Designing a nanobody against Halomonas HU-alpha

The target is DNA-binding protein HU-alpha from Halomonas: MRKPELASAIAERADLSKDKASQVLNVILDEITGSVAKGQDVSLIGFGSFTVRERAARTGKNPQTGQPLTIPASKTVAFKPGKALKDAVAK

The starting nanobody, numbered sequentially along its chain: QVQLQESGGGLVQAGGSLRLSCVASGRTSSPASTVWFRQAPGKERKFVAAIIYGRTNYAESVKGRFTISRDNAKNTVHLQMNSLKPEDTAVYYCHSYYRYSGLDYWGKGTQVTVSS

Every structure and binding outcome here comes from computation, and none has been measured.

1. What happens when the binder's CDR1 takes the change S29->P? Predicted binding is reduced, and the model cannot place the variant reliably. S29 hydrogen-bonds to target E31 and rests against E31 and G34. Proline has no hydroxyl and restricts the backbone, and either could account for the loss.

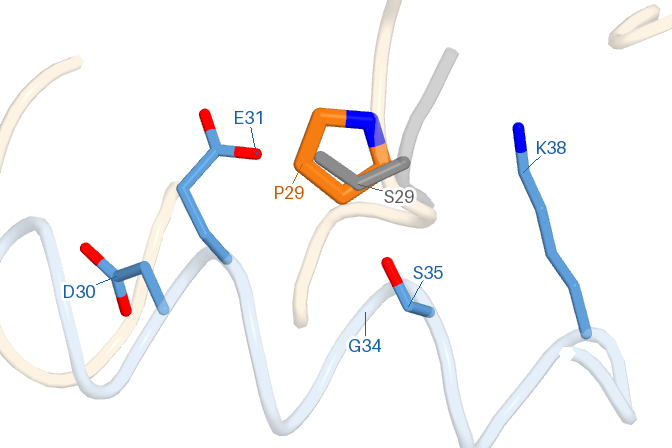
S29->P near target E31 and G34, with the old side chain gray, the new one orange and target residues blue. Here and below, any dashes link polar atoms that lie close in one sampled model; some don't hold up in repeat predictions, and the text doesn't count them.

2. Can histidine stand in for tyrosine in CDR3, as Y100->H? The change is predicted to be deleterious, leaving the binding mode uncertain. Y100 lies against target N26, L29 and D30, and its backbone hydrogen-bonds to N26 and D30. A smaller, more polar ring may cover this stretch of helix less well.

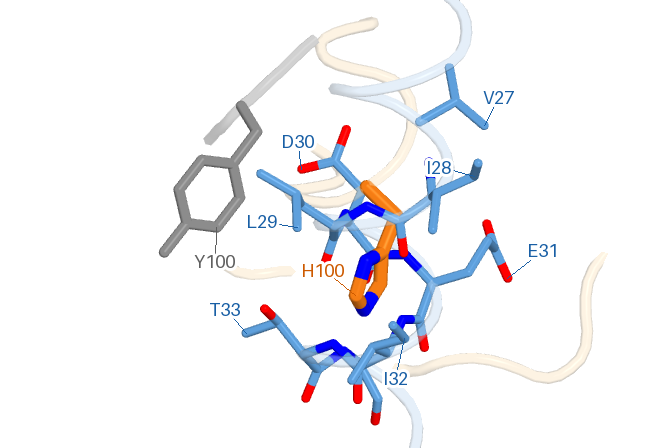
Y100->H overlaid on the earlier pose, near target L29, D30 and T33.

3. How does CDR3 respond to Y98->F with Y100->G? By the model, this variant is less likely to bind, and no dependable complex emerges. Y98, which leans on target D30, loses only its hydroxyl, while position 100 loses its whole side chain. The second seems the greater loss, but the two are not separated here.

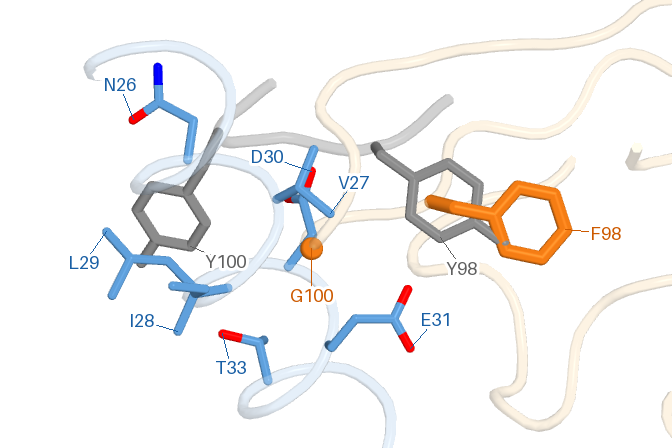
Y98->F and Y100->G overlaid on the earlier pose, near target N26, L29 and D30.

4. What about S30->D in CDR1 with R55->S in CDR2? Predicted binding is essentially unchanged. Binder S30 only grazes target G34 and K38, whereas the aspartate settles against the oppositely charged K38, and framework N75 gains a hydrogen bond to that lysine. Position 55 has no lasting contact either way. Despite the added contacts, the starting design remains the running best.

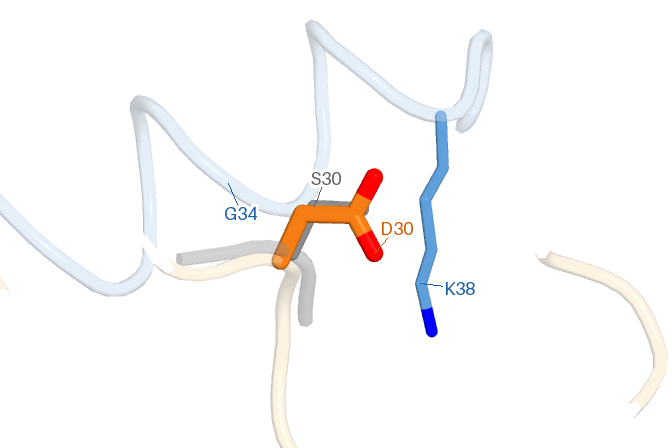
S30->D beside target G34 and K38.

5. Suppose R27->Y in CDR1 accompanies Y100->Q in CDR3: what follows? The pair is predicted to be deleterious, and the variant's placement is unclear. Tyrosine cannot keep the salt bridge from R27 to target E31, and glutamine lacks the ring that lay against target L29. Either loss could be responsible.

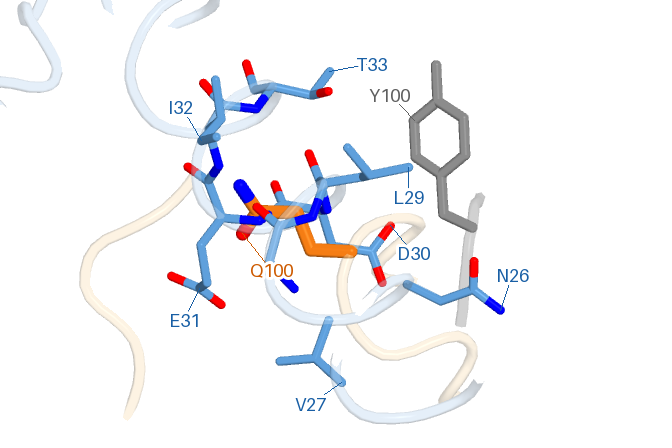
Y100->Q overlaid on the earlier pose, near target N26, L29 and D30.

6. How does S30->D fare alongside Y97->R in CDR3? Predicted binding is improved, and this variant becomes the running best. The aspartate again meets target K38, as does N75, while neither residue at 97 holds a steady contact. Since the same contacts appeared in variant 4 without a gain, R97 may help indirectly, though it is never tried alone.

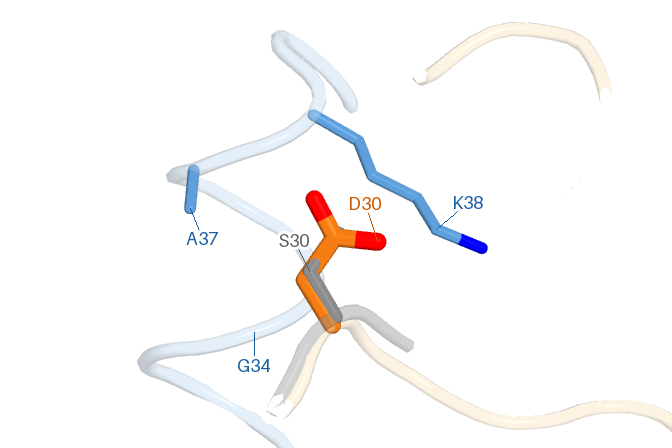
S30->D near target G34, A37 and K38.

7. Does it matter if two binder arginines go, through R55->S and R99->L? The pair is predicted to be neutral and is not kept. Position 99 hydrogen-bonds to target D30 through its backbone, which leucine does too, and position 55 still has no steady partner. Binder Y53 gains contact with target A37, while N75 loses its bond to K38.

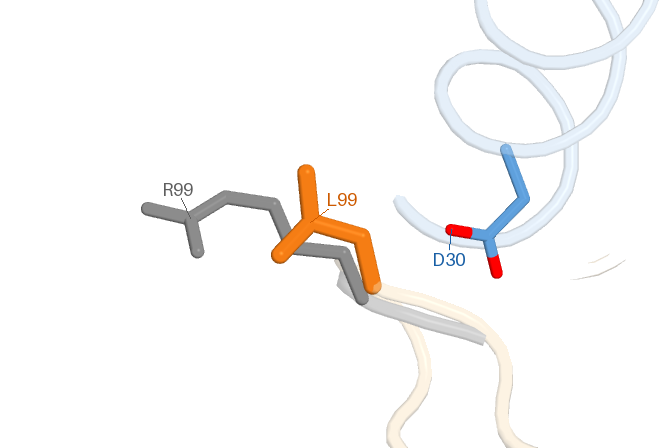
R99->L beside target D30.

8. What comes of the reversal D30->S in the binder, together with R99->G? Predicted binding is sharply reduced, with no trustworthy pose. The aspartate that met target K38 is gone. Glycine could in principle keep the backbone bond from position 99 to target D30, but its flexibility may unsettle CDR3.

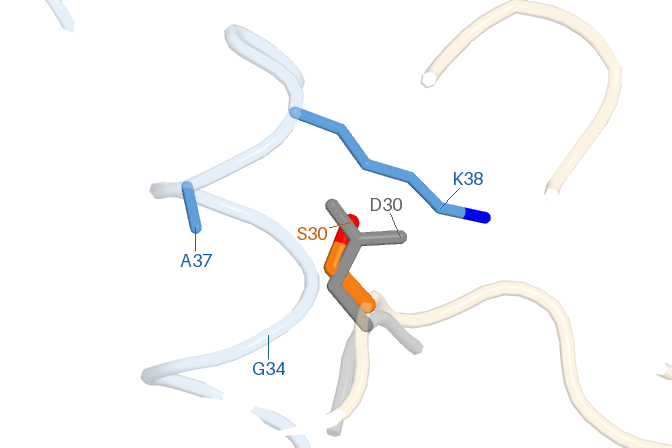
Binder D30->S overlaid on the earlier pose, near target G34, A37 and K38.

9. What do two lysines in CDR3, Y98->K and S101->K, bring? The model finds this variant much less likely to bind and cannot settle on its position. Y98 and S101 both contact the acidic target D30, so positive charge might seem suitable. But S101 hydrogen-bonds to it through both backbone and side chain while nestling against N26, an arrangement that a long lysine may disrupt.

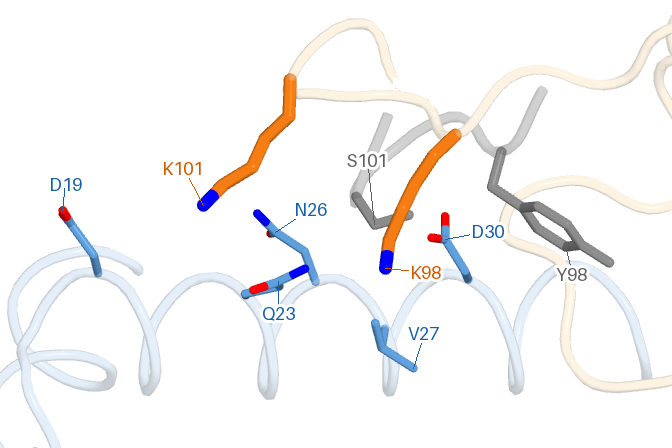
Y98->K and S101->K overlaid on the earlier pose, near target N26, V27 and D30.

10. What is the effect of I52->R in CDR2? It is predicted to be beneficial and joins the running best. Neither isoleucine nor arginine touches the target steadily, but binder D30 gains a backbone-to-backbone hydrogen bond with target G34. The effect is probably indirect, perhaps a shift in how the neighboring CDR1 sits.

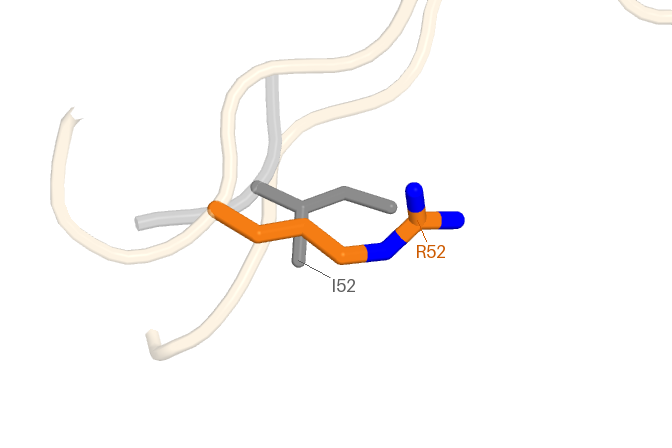
I52->R, with no target residue close enough to be drawn.

11. And if the binder takes D30->S with R52->E? Predicted binding is reduced. Serine loses the backbone bond to target G34 and only brushes G34 and K38, while position 52 still has no stable contact. This is consistent with D30 and R52 supporting the CDR1 side of the interface, though their shares cannot be separated.

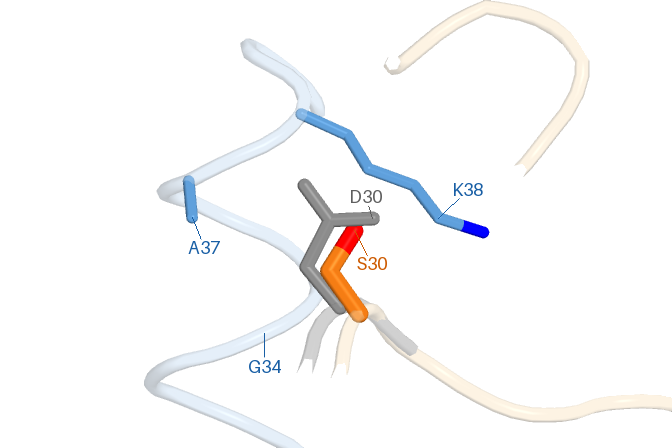
Binder D30->S near target G34, A37 and K38.

12. What do serines do in CDR1 and CDR2, with R27->S and R55->S? The variant is more likely to bind, by the model, and becomes the running best. By this stage R27 no longer holds its salt bridge to target E31, so there is little to lose, and S27 just skims that residue. Position 55 remains out of steady contact. Elsewhere, binder Y53 reaches target A37 and framework N72 gains a backbone hydrogen bond with K38, suggesting a small reseating.

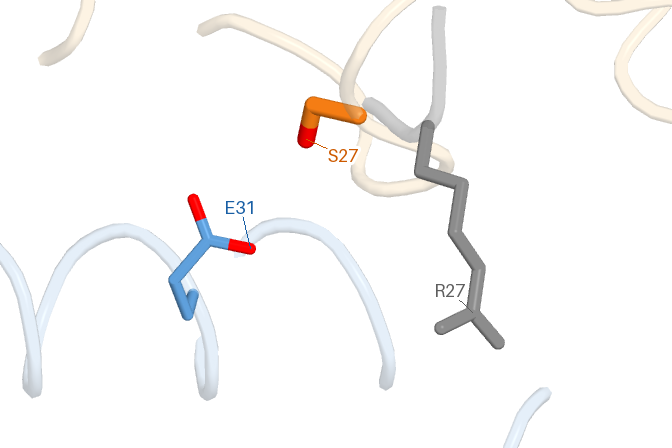
R27->S beside target E31.

13. How are S29->A in CDR1 and S101->Q in CDR3 received? Together they are predicted to be strongly deleterious. Alanine still rests against target E31 and G34 but loses the hydrogen bond to E31, which binder S27 now supplies. Glutamine keeps the bonds to target D30 and adds contact with V27. The missing hydroxyl or the extra bulk may matter, but the contacts do not explain so large a drop.

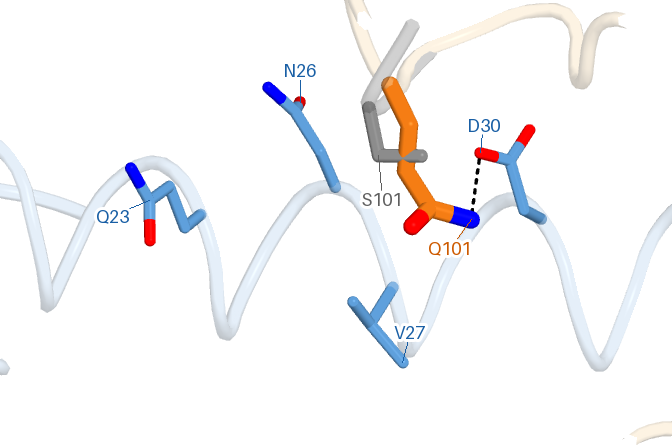
S101->Q near target N26, V27 and D30.

14. What does Y98->R do on its own in CDR3? Predicted binding is greatly reduced, and the model offers no reliable arrangement. The ring that leaned on target D30 is gone. Arginine could in principle pair with that aspartate, but it also makes three arginines in a row, at 97 to 99, which may disturb the loop.

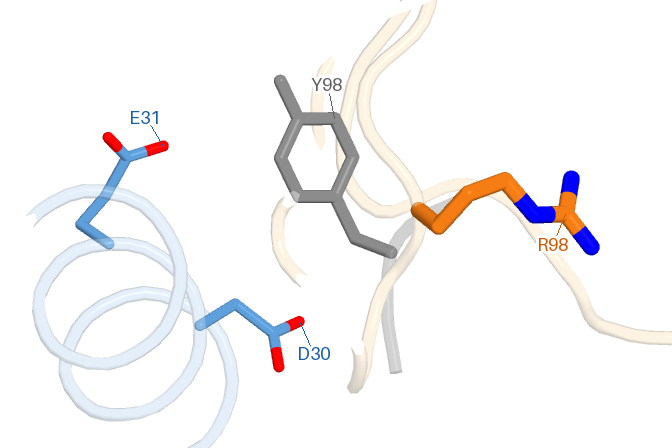
Y98->R near target D30 and E31.

15. What about T28->I in CDR1 with Y100->F in CDR3? The variant is less likely to bind, by the model. I28 keeps the backbone hydrogen bond to target K38, and F100 keeps the tyrosine's contacts with N26, L29 and D30. Both changes remove a hydroxyl, but the contacts reveal no cause for the decline.

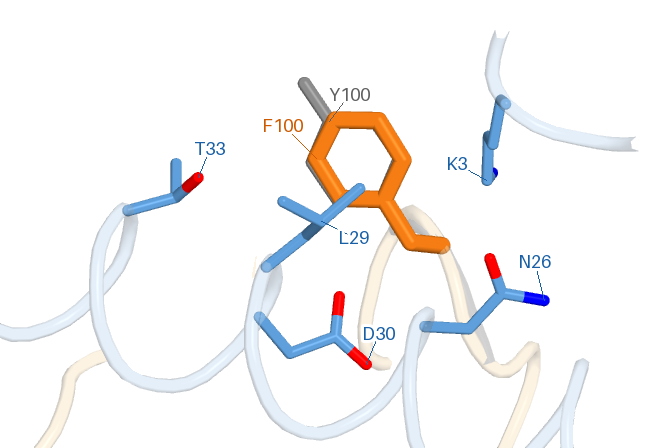
Y100->F near target N26, L29 and D30.

16. How does Y98->R behave when R99->L comes with it? The pair is predicted to be beneficial and enters the running best. R98 lies against target D30, and L99 keeps the backbone bond to it. Only the leucine distinguishes this from variant 14, so the effect of R98 depends on its neighbor. Plausibly, L99 relieves the crowding of positive charge while arginine suits the acidic surface.

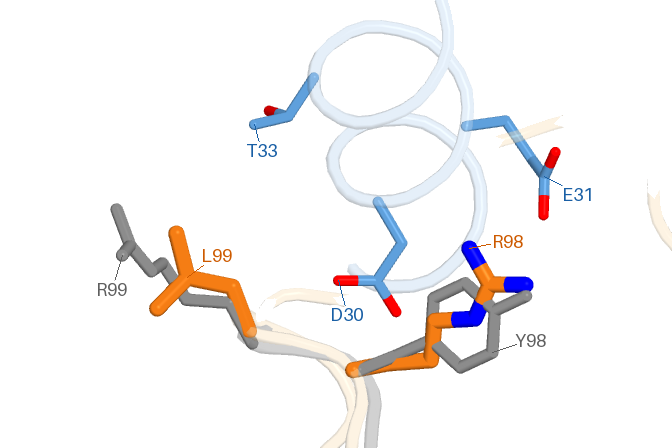
Y98->R and R99->L near target D30, E31 and T33.

17. What happens with S29->W in CDR1 and S101->I in CDR3? Predicted binding is steeply reduced, and the docking becomes uncertain. Neither side chain can reproduce the serine bonds, from S29 to target E31 and from S101 to target D30. Both are also bulky for positions so near the helix.

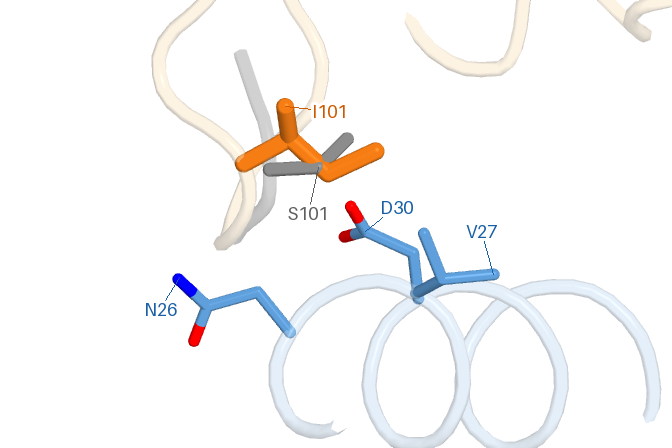
S101->I near target N26, V27 and D30.

18. How does CDR3 take Y100->M with L103->D? The changes are predicted to be strongly deleterious, and no convincing complex forms. Methionine gives up the ring that covered target N26, L29 and D30. L103 only lightly meets target Q23 and V27, but aspartate would bring negative charge toward a hydrophobic valine and an already acidic helix. Either change may contribute.

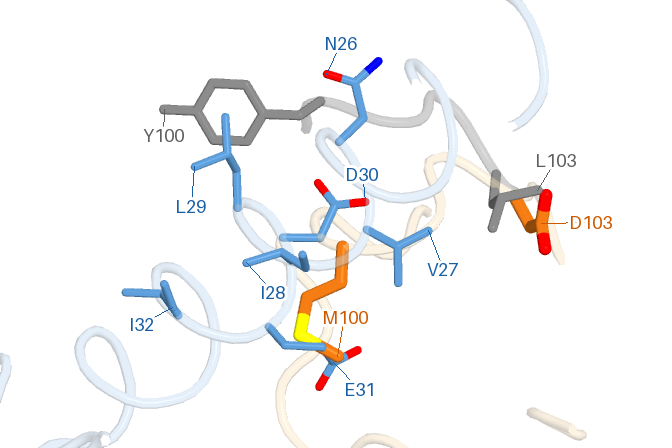
Y100->M and L103->D overlaid on the earlier pose, near target N26, V27, L29 and D30.

Variant 16 is the overall best, carrying R27->S, S30->D, I52->R, R55->S, Y97->R, Y98->R and R99->L. Its predicted binding is far better than that of the starting design, and its interface is modelled with confidence.

Its sequence is: QVQLQESGGGLVQAGGSLRLSCVASGSTSDPASTVWFRQAPGKERKFVAAIRYGSTNYAESVKGRFTISRDNAKNTVHLQMNSLKPEDTAVYYCHSRRLYSGLDYWGKGTQVTVSS

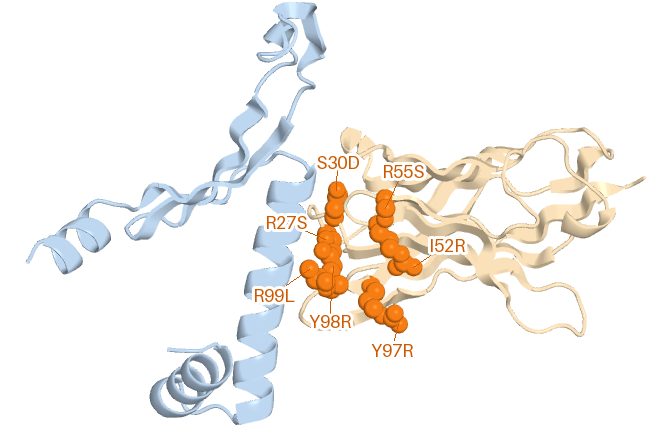
The final complex, with the target pale blue, the binder pale orange and side chains that differ from the start shown as orange spheres.

What does this target want from a binder? The predictions favor a grip along the helical stretch from target N26 to K38. At one end, binder residues 99 to 101 hold target D30 through backbone hydrogen bonds, with tyrosine at 100 covering N26 and L29 and a small serine at 101 adding a side-chain bond. Arginine at 98 is favored with leucine at 99. Further along, binder S29 bonds to target E31, and Y53 covers T33 and A37. Target K38 is met by an aspartate at binder position 30, the T28 backbone, and framework N72 and N75. Arginine at 52, and possibly at 97, appears to help without steady contact.

The predictions argue against a run of arginines at 97 to 99, and against replacing S29, Y100 or S101. Every variant that altered one of those three fared worse, although most also carried a second change.